The target was an ABM domain-containing protein from Aerococcus, and the binder was an antibody Fv.

Target sequence: MFVILQKITTEAEHTEDVIKKLGDREIITEQDGFVDMSVLKGEEQEDGKDVIFVIGRWENKDAWAAWEASDKRDQPNDPDKAEIVSMTAGKFDSQVILESK

Starting design: VH: DVQLQESGPSLVKPSQTLSLTCSVTGDSVSSRSWSWIRKFPGNRLEYMGYVSYDGKTLYNPSLKSRISITRDTSKNQYYLDLNSVTTEDTATYYCANLRLAYWGQGTLVTVSA VL: DIVLTQSPATLSVTPGNSVSLSCRASQSVAFYLHWYQQKSHESPRLLIKFANDLESGIPSRFSGSGSGTDFTLSINSVETEDFGMYFCQQELTQPFTFGGGTKLEIK

The two are predicted to dock like this:
């Protein structure tokens, strides 16, 4: 499975709006090879700012690359620059090494 | 195979509106998002803005209200209008898709009295 | 606006040798960094997308690396058709911006 991990730093007054806008992206759920997207909100701040992580899971890298090259990736209601202090991201191959049940 | 070609005047006088056309072949202009980019003398590239597949626009704030990007589905074309030009708007203008993978050949526009 | 600083401004190389071109961003652009080649009298040509993904039809002697603020375009065994201008471009934050370019020329 292919994973995109984003680290997003926000001013505290914008964090909930950013999370809401990320969840309003219905078009991504229709993409071939999209699995799911999760948001992790950190319990502690860094330098007085909130930190969230976004985990996007894809069946393979080609599915993710097709989405990122798509014109549909840019949506009018995406979080704007004023709401996000910074963002970094990485590309990862993932495997399950322990599983319950 | 998507192909793009710019057309329009090569010389525009200061204070006039620069108007360019991009002709699209190989896809419908309404099925994709389309950009305008310009290259100044000295190799500086500037992203000007785009019109999205659903008809919405986003413009570089440096161009403020001077820029308009529109499209005509029946002609399979999209357009750049840049108002109140000065000699600093002299550049080679390119049309391209939003992701900048397909580019036109570029057209030099000189702004001179 | 995010400023992309490319270095060196000019790079002279003998064909067959390898080179690396630098692009540095004023703030993180994650992996939303693309590389373009522009030869004289031609339009820009996309080489590398998303920092390290080779565009279809581009020779494998081109590669990209980096993330965040520091990025590198590498050309292994430069060929005569590779001479020209190289630009980086960020696609994380509007307005999208380009670097000032690196001219690759024959030594």
């Amino acid at each position: 499975m292919f994973v995109i991990l984003q680290k997003i730093t926000t001013e505290a007054e914008h964090t909930e709006d950013v999370i809401k806008k990320l969840g309003d992206r219905e078009i991504i759920t229709e993409q071939d090879g999209f699995v799911d997207m999760s948001v992790l909100k950190g319990e502690e701040q860094e330098d007085g700012k909130d930190v969230i992580f976004v985990i996007g899971r894809w069946e393979n890298k080609d599915a993710w690359a097709a989405w990122e090259a798509s014109d549909k990736r840019d949506q009018p209601n995406d979080p704007d620059k004023a709401e996000i202090v910074s963002m970094t991201a990485g590309k990862f191959d993932s495997q399950v090494i322990l599983e319950s049940k | 195979d998507v192909q793009l070609q710019e057309s329009g005047p090569s010389l525009v006088k200061p204070s006039q509106t620069l108007s360019l056309t991009c002709s699209v072949t190989g896809d419908s202009v309404s099925s994709r998002s389309w950009s305008w980019i310009r290259k100044f003398p000295g190799n500086r590239l500037e992203y000007m803005g785009y019109v999205s597949y659903d008809g919405k626009t986003l413009y570089n704030p440096s161009l403020k209200s001077r820029i308009s990007i529109t499209r005509d589905t029946s002609k399979n074309q999209y357009y750049l209008d840049l108002n109140s030009v000065t000699t600093e708007d002299t550049a080679t203008y390119y049309c391209a898709n939003l992701r900048l993978a397909y580019w036109g050949q570029g057209t030099l526009v000189t702004v001179s009295a | 606006d995010i400023v992309l600083t490319q270095s060196p401004a000019t790079l002279s190389v003998t064909p067959g040798n390898s080179v690396s071109l630098s692009c540095r961003a004023s703030q993180s652009v994650a992996f939303y960094l693309h590389w373009y080649q522009q030869k004289s009298h031609e339009s820009p040509r996309l080489l590398i997308k998303f920092a390290n993904d080779l565009e279809s039809g581009i020779p494998s002697r081109f590669s990209g690396s980096g993330s965040g603020t520091d990025f590198t375009l590498s050309i292994n065994s430069v060929e005569t058709e590779d001479f020209g201008m190289y630009f980086c471009q960020q696609e994380l934050t509007q307005p999208f911006t380009f670097g000032g370019g690196t001219k690759l020329e024959i030594k």

The site spanned a helix (K61, W64, E68), a charged loop (D71 to K81) and strand residues including I4 and M87 to K91. Binder residues are prefixed VH or VL and numbered sequentially along each chain; unprefixed residues are the target's. All structures and binding effects were computed, not measured, and may be mistaken. Each mutant was built on and compared with the reference, the best design so far.

## Mutant 1

VL F31N and VL F50H replaced two phenylalanines. The first lay against I4, W64, A89, G90 and K91, the second against W64 and E68. This form of the binder was predicted to grip the target far less tightly and was dropped. It could not be placed reliably, but polar side chains probably suited the nonpolar surface around W64 poorly.

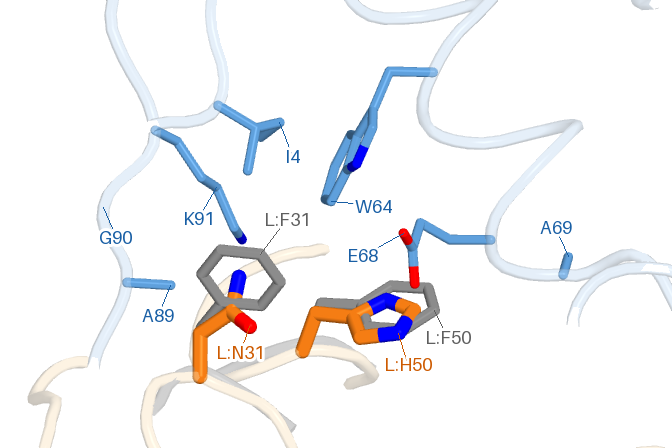
VL F31N and VL F50H are overlaid on the earlier pose near I4, W64 and E68, with old side chains gray, new ones orange and target residues blue. These views use one predicted model apiece and draw its polar contacts as dashes; the description keeps to bonds found in a majority of the models.

## Mutant 2

VH L100R changed a leucine with no stable contact, and VL T93W a threonine touching K81. The computed verdict was a probable improvement, and this became the reference. The pose shifted: VH R100 and VH R32 formed salt bridges with D71, and VH N97 hydrogen-bonded to it, while VH L98 lost contact. VL W93 covered K81, I84 and M87. Either charge pairing or added nonpolar burial could explain the gain.

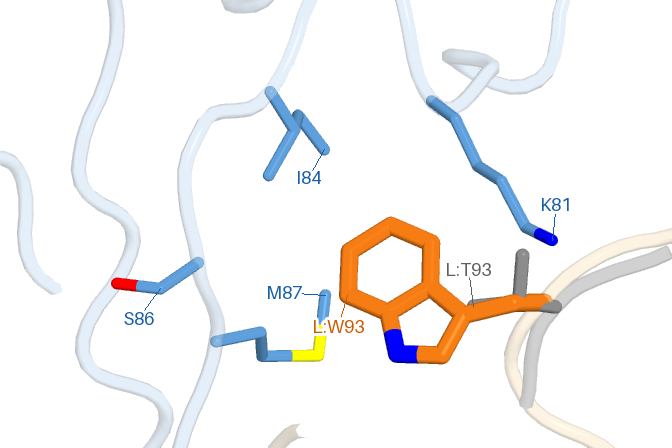
VL T93W is shown beside K81, I84 and M87.

## Mutant 3

VH R99K and VH R100K replaced arginines paired with D74 and D71, respectively. They left the modelled binder about as sticky as before, and the reference stood. VH K99 kept its salt bridge, VH K100 only grazed A69, and VL Y32 settled against E68. The lost bridge to D71 was apparently dispensable or compensated.

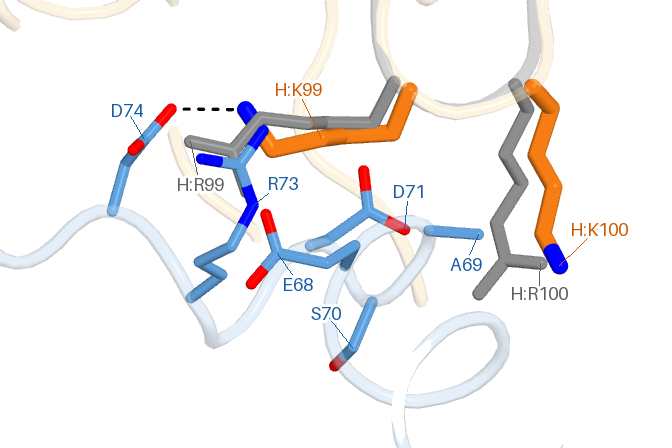
VH R99K and VH R100K are shown with A69, D71, R73 and D74.

## Mutant 4

VH S31K lengthened a serine that brushed D71. The lysine form was predicted to grip about as tightly and was not kept. It too only brushed D71, suggesting that a nearby positive charge added little without a salt bridge.

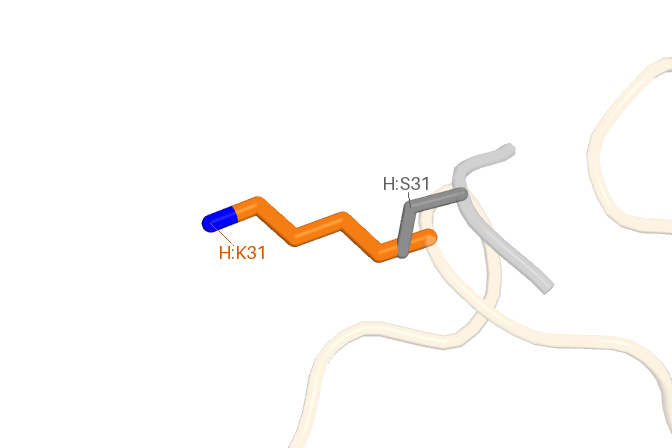
VH S31K is shown with no target residue close enough to draw.

## Mutant 5

VL E91D shortened the acid paired with R73, and VL W93T removed the ring lying on K81, I84 and M87. The prediction was a probable impairment, so neither was retained. VL D91 lost the salt bridge and VL T93 reached only K81. Lost reach at either position plausibly outweighed new contacts from VL A30 to M87 and VL Y32 to E68.

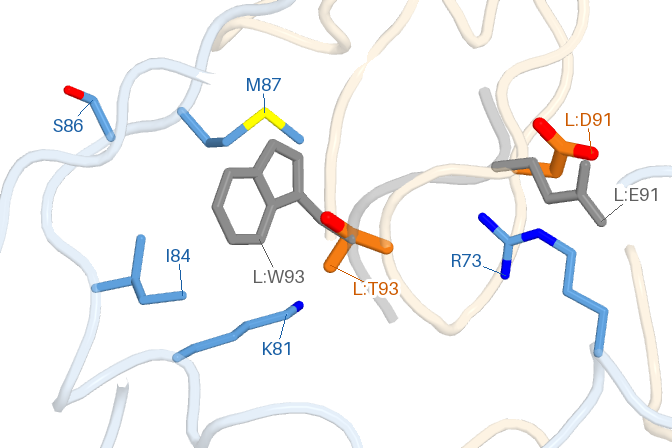
VL W93T and VL E91D are shown with R73, K81, I84 and M87.

## Mutant 6

VH S33Y replaced a serine whose backbone hydrogen-bonded to D71, and VH R99Q neutralized the partner of D74. Together they rendered the modelled binder less sticky and were set aside. VH Y33 touched D71 and Q75 without that hydrogen bond, VH Q99 made only glancing contacts, and VH Y53 left K72. Weaker polar anchoring to the loop was the likely cost.

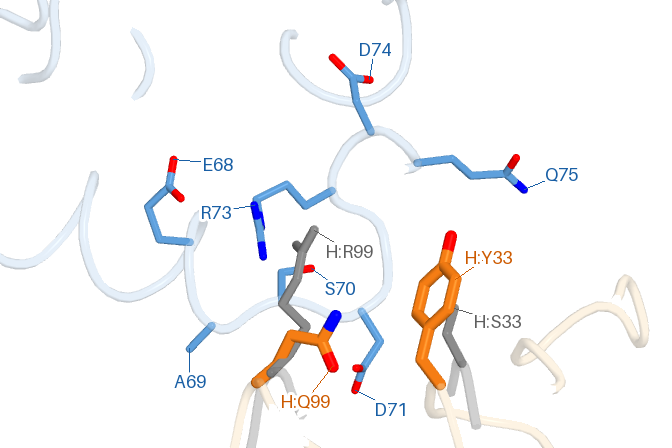
VH R99Q and VH S33Y are shown near D71, R73, D74 and Q75.

## Mutant 7

VH S31A, VH Y50T and VL Q27L changed residues that skimmed D71, D74 and V85, respectively, while VL F31V changed the ring seated against I4 and W64. This form was predicted to grip far less tightly and was discarded. No dependable pose emerged. Valine may have underfilled the ring's space, though the other changes could have contributed.

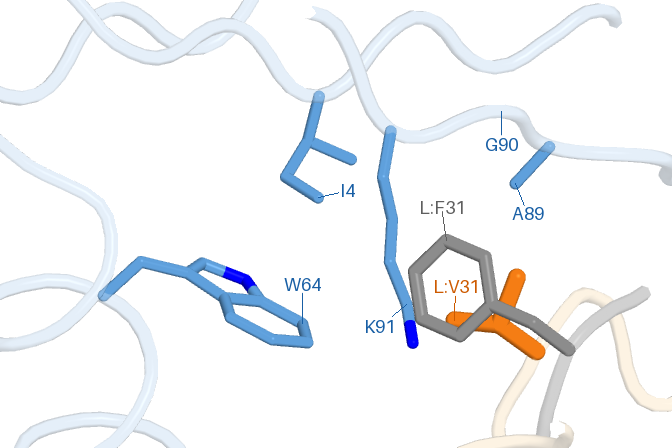
VL F31V is shown with I4, W64 and A89 to K91.

## Mutant 8

VH R32K and VH R100L changed the arginines paired with D71. VL F31Y added a hydroxyl to the ring beside W64, and VL W93T shrank the residue covering I84 and M87. The computed result was a probable impairment, and a large one, leaving the reference unchanged. The binder sat differently, with both salt bridges gone, VL T93 disengaged and VL Y31 on I84, S86 and M87. No single change could be blamed.

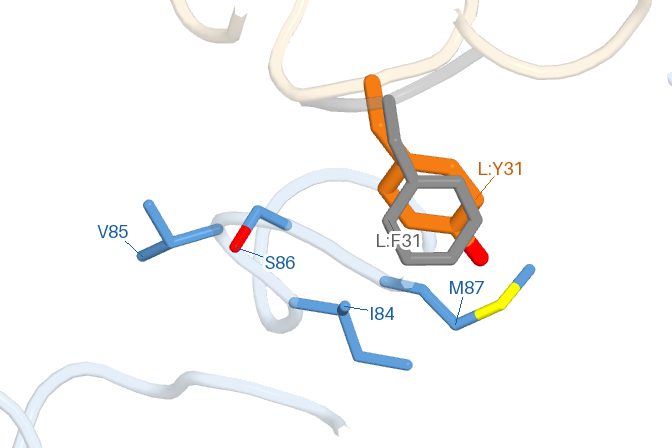
VL F31Y is shown near I84, S86 and M87, with the old binder overlaid on the new pose.

## Mutant 9

VL Y32W enlarged a tyrosine that lightly touched Q6, E68 and R73. It made the binder stickier in the prediction and joined the reference. The tryptophan hydrogen-bonded to E68 and rested on E68 and A89. VH R99 also gained a salt bridge to E68, and VH S33 a hydrogen bond to the D71 backbone. This lone change earned the credit, probably because indole combines a broad face with a hydrogen-bond donor.

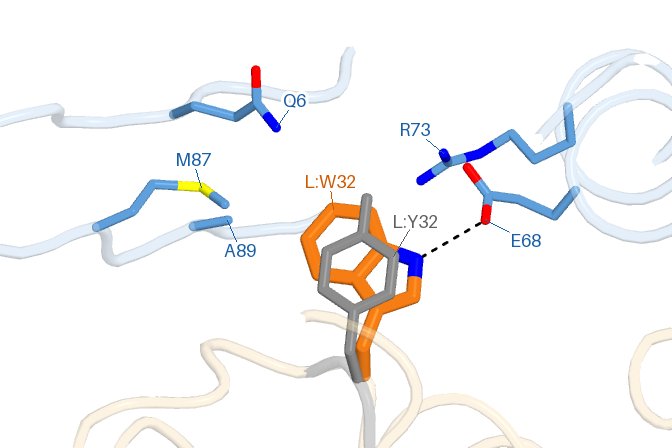
VL Y32W is shown among Q6, E68, R73 and A89.

## Mutant 10

VH S31K changed the serine grazing D71, and VL N52D an asparagine hydrogen-bonded to K91. VL E91D and VL Q94K changed residues with no lasting contact in this reference. The prediction was a probable improvement, and all four were carried forward. VL D52 formed a salt bridge with K91 and VL K94 another with D74, while VH R99 moved its packing from A69 to D74. The new charge pairs seemed the likeliest cause, since VH K31 and VL D91 gained no contacts.

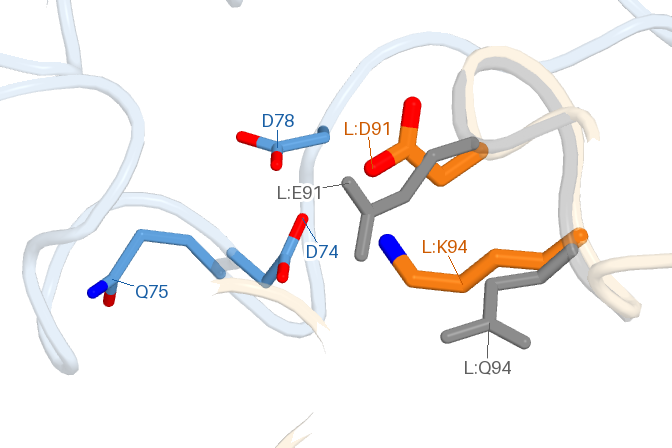
VL Q94K and VL E91D are shown near D74, Q75 and D78.

## Mutant 11

VL F31M replaced the ring against I4, W64 and A89 to K91, and VL D53E lengthened the acid bridging K61 and K91. They rendered the modelled binder far less sticky and were dropped. VL E53 kept both bridges, VL M31 lost only G90, and VL K94 added hydrogen bonds to Q75 and K81. The contacts hardly explained so large a fall; perhaps flexible methionine fitted less snugly than a flat ring.

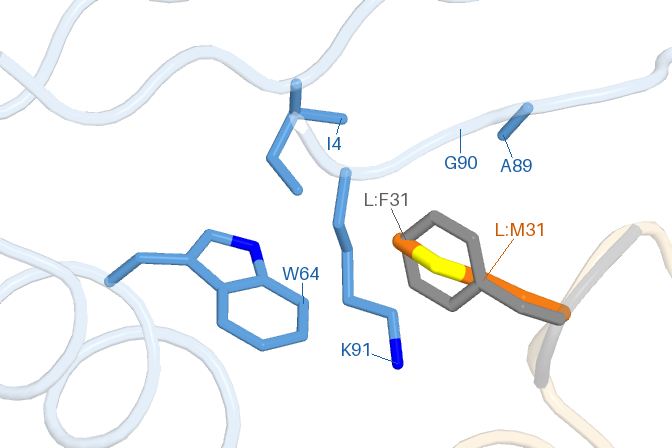
VL F31M is shown against I4, W64, A89 and G90.

## Mutant 12

VH R100N removed a charge paired with D71, and VL F31W enlarged the ring beside I4 and W64. This form was expected to grip far less tightly, so the reference held. VL W31 touched the same residues, and VH N100 hydrogen-bonded to D71. Other VH contacts rearranged, reaching P76 but losing the bridge from VH R99 to E68. Ring bulk, lost charge pairing or both may have been responsible.

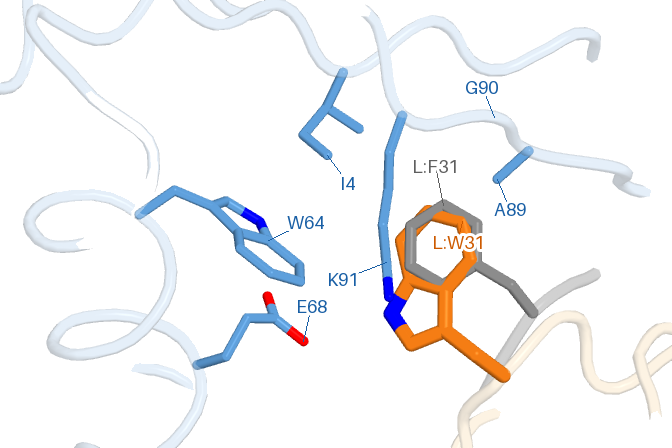
VL F31W is shown with I4, W64, E68 and A89.

## Mutant 13

VL S28H replaced a serine hydrogen-bonded to the M87 backbone, and VL F50L the ring on W64 and E68. A large impairment was computed as probable, and neither was kept. VL H28 traded the hydrogen bond for contact with T88, while VL L50 retained its partners. The missing bond or poorer packing without an aromatic face could have mattered, despite new VH hydrogen bonds to E68 and D74.

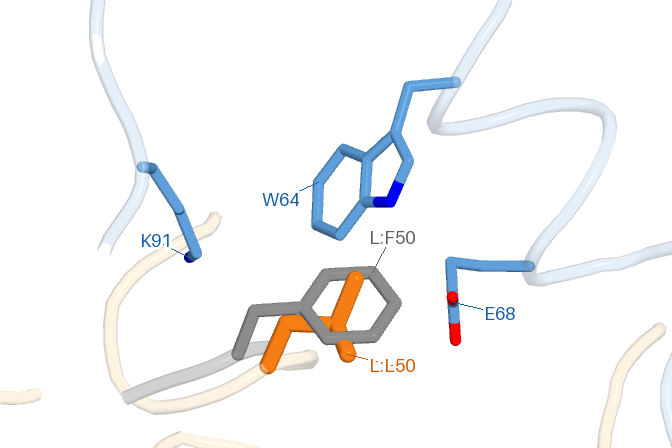
VL F50L is shown beside W64, E68 and K91.

## Mutant 14

VH S33R and VL A30H enlarged small residues, the first at D71 and the second at T88 and A89. VL F31H changed the ring beside W64, and VL D53E the partner of K61 and K91. The set made the modelled binder far less sticky and was rejected. Without a trustworthy pose, crowding and a more polar ring remained only possible explanations.

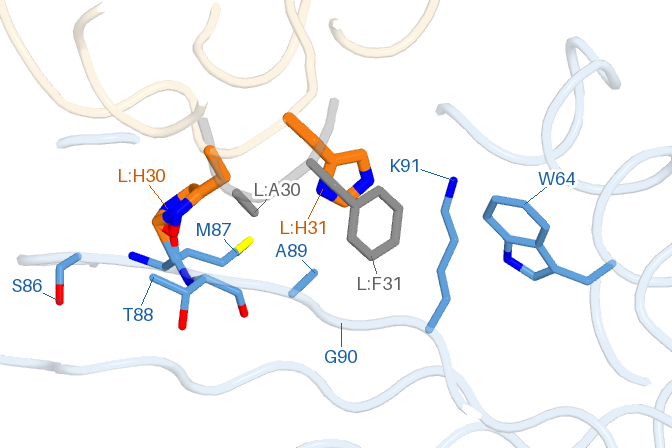
VL F31H and VL A30H are shown near W64, T88 and A89.

## Mutant 15

VH R32N and VH S33K changed two partners of D71. VL S28L replaced the serine bonded to M87, and VL W93M the ring spanning D80, K81, I84 and M87. This form was predicted to grip far less tightly, and the reference stayed. Its placement was uncertain, but disturbing several anchors together was a plausible cause.

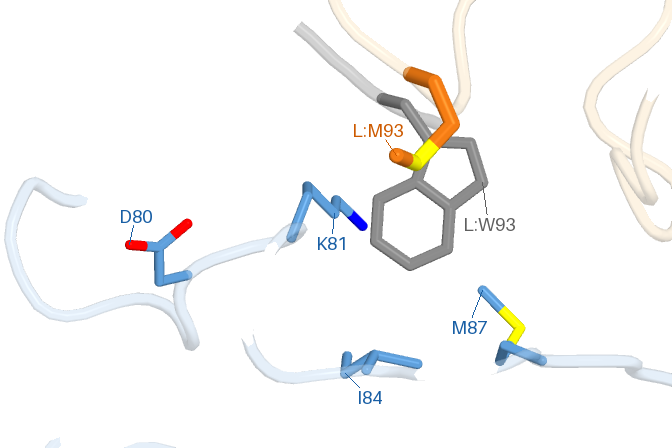
VL W93M is shown with D80, K81, I84 and M87.

## What the predictions favored

Mutant 10 was the best overall, predicted to bind far better than the start, with a confidently modelled interface. It carried VH S31K and VH L100R, plus VL Y32W, VL N52D, VL E91D, VL T93W and VL Q94K.

Final design: VH: DVQLQESGPSLVKPSQTLSLTCSVTGDSVSKRSWSWIRKFPGNRLEYMGYVSYDGKTLYNPSLKSRISITRDTSKNQYYLDLNSVTTEDTATYYCANLRRAYWGQGTLVTVSA VL: DIVLTQSPATLSVTPGNSVSLSCRASQSVAFWLHWYQQKSHESPRLLIKFADDLESGIPSRFSGSGSGTDFTLSINSVETEDFGMYFCQQDLWKPFTFGGGTKLEIK

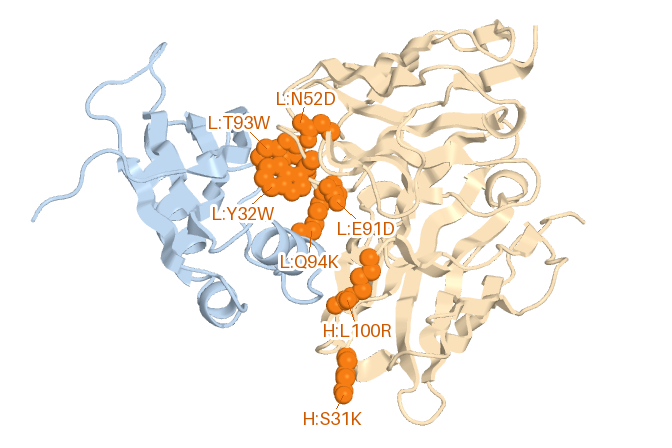
The final complex is shown with the target pale blue, the binder pale orange and side chains differing from the start as orange spheres.

The predictions favored aromatic packing flanked by matched charges. That meant phenylalanines at VL 31 and VL 50 around W64, tryptophan at VL 32 against E68 and A89, and tryptophan at VL 93 over K81, I84 and M87. Only the gain from VL Y32W was isolated.

The acids D71 and D74 were best met by basic side chains at VH 32, VH 99, VH 100 and VL 94, with lysines tolerated at VH 99 and VH 100. K91 paired with aspartates at VL 52 and VL 53, the latter also reaching K61. Small residues at VH 33, VL 28 and VL 30 completed the fit.

Above all, the predictions argued against replacing VL F31: every mutant that did so fared far worse, although each carried other changes. They also cautioned against removing the other interface rings or enlarging those small residues, and gave no reward for a lone added charge that found no partner.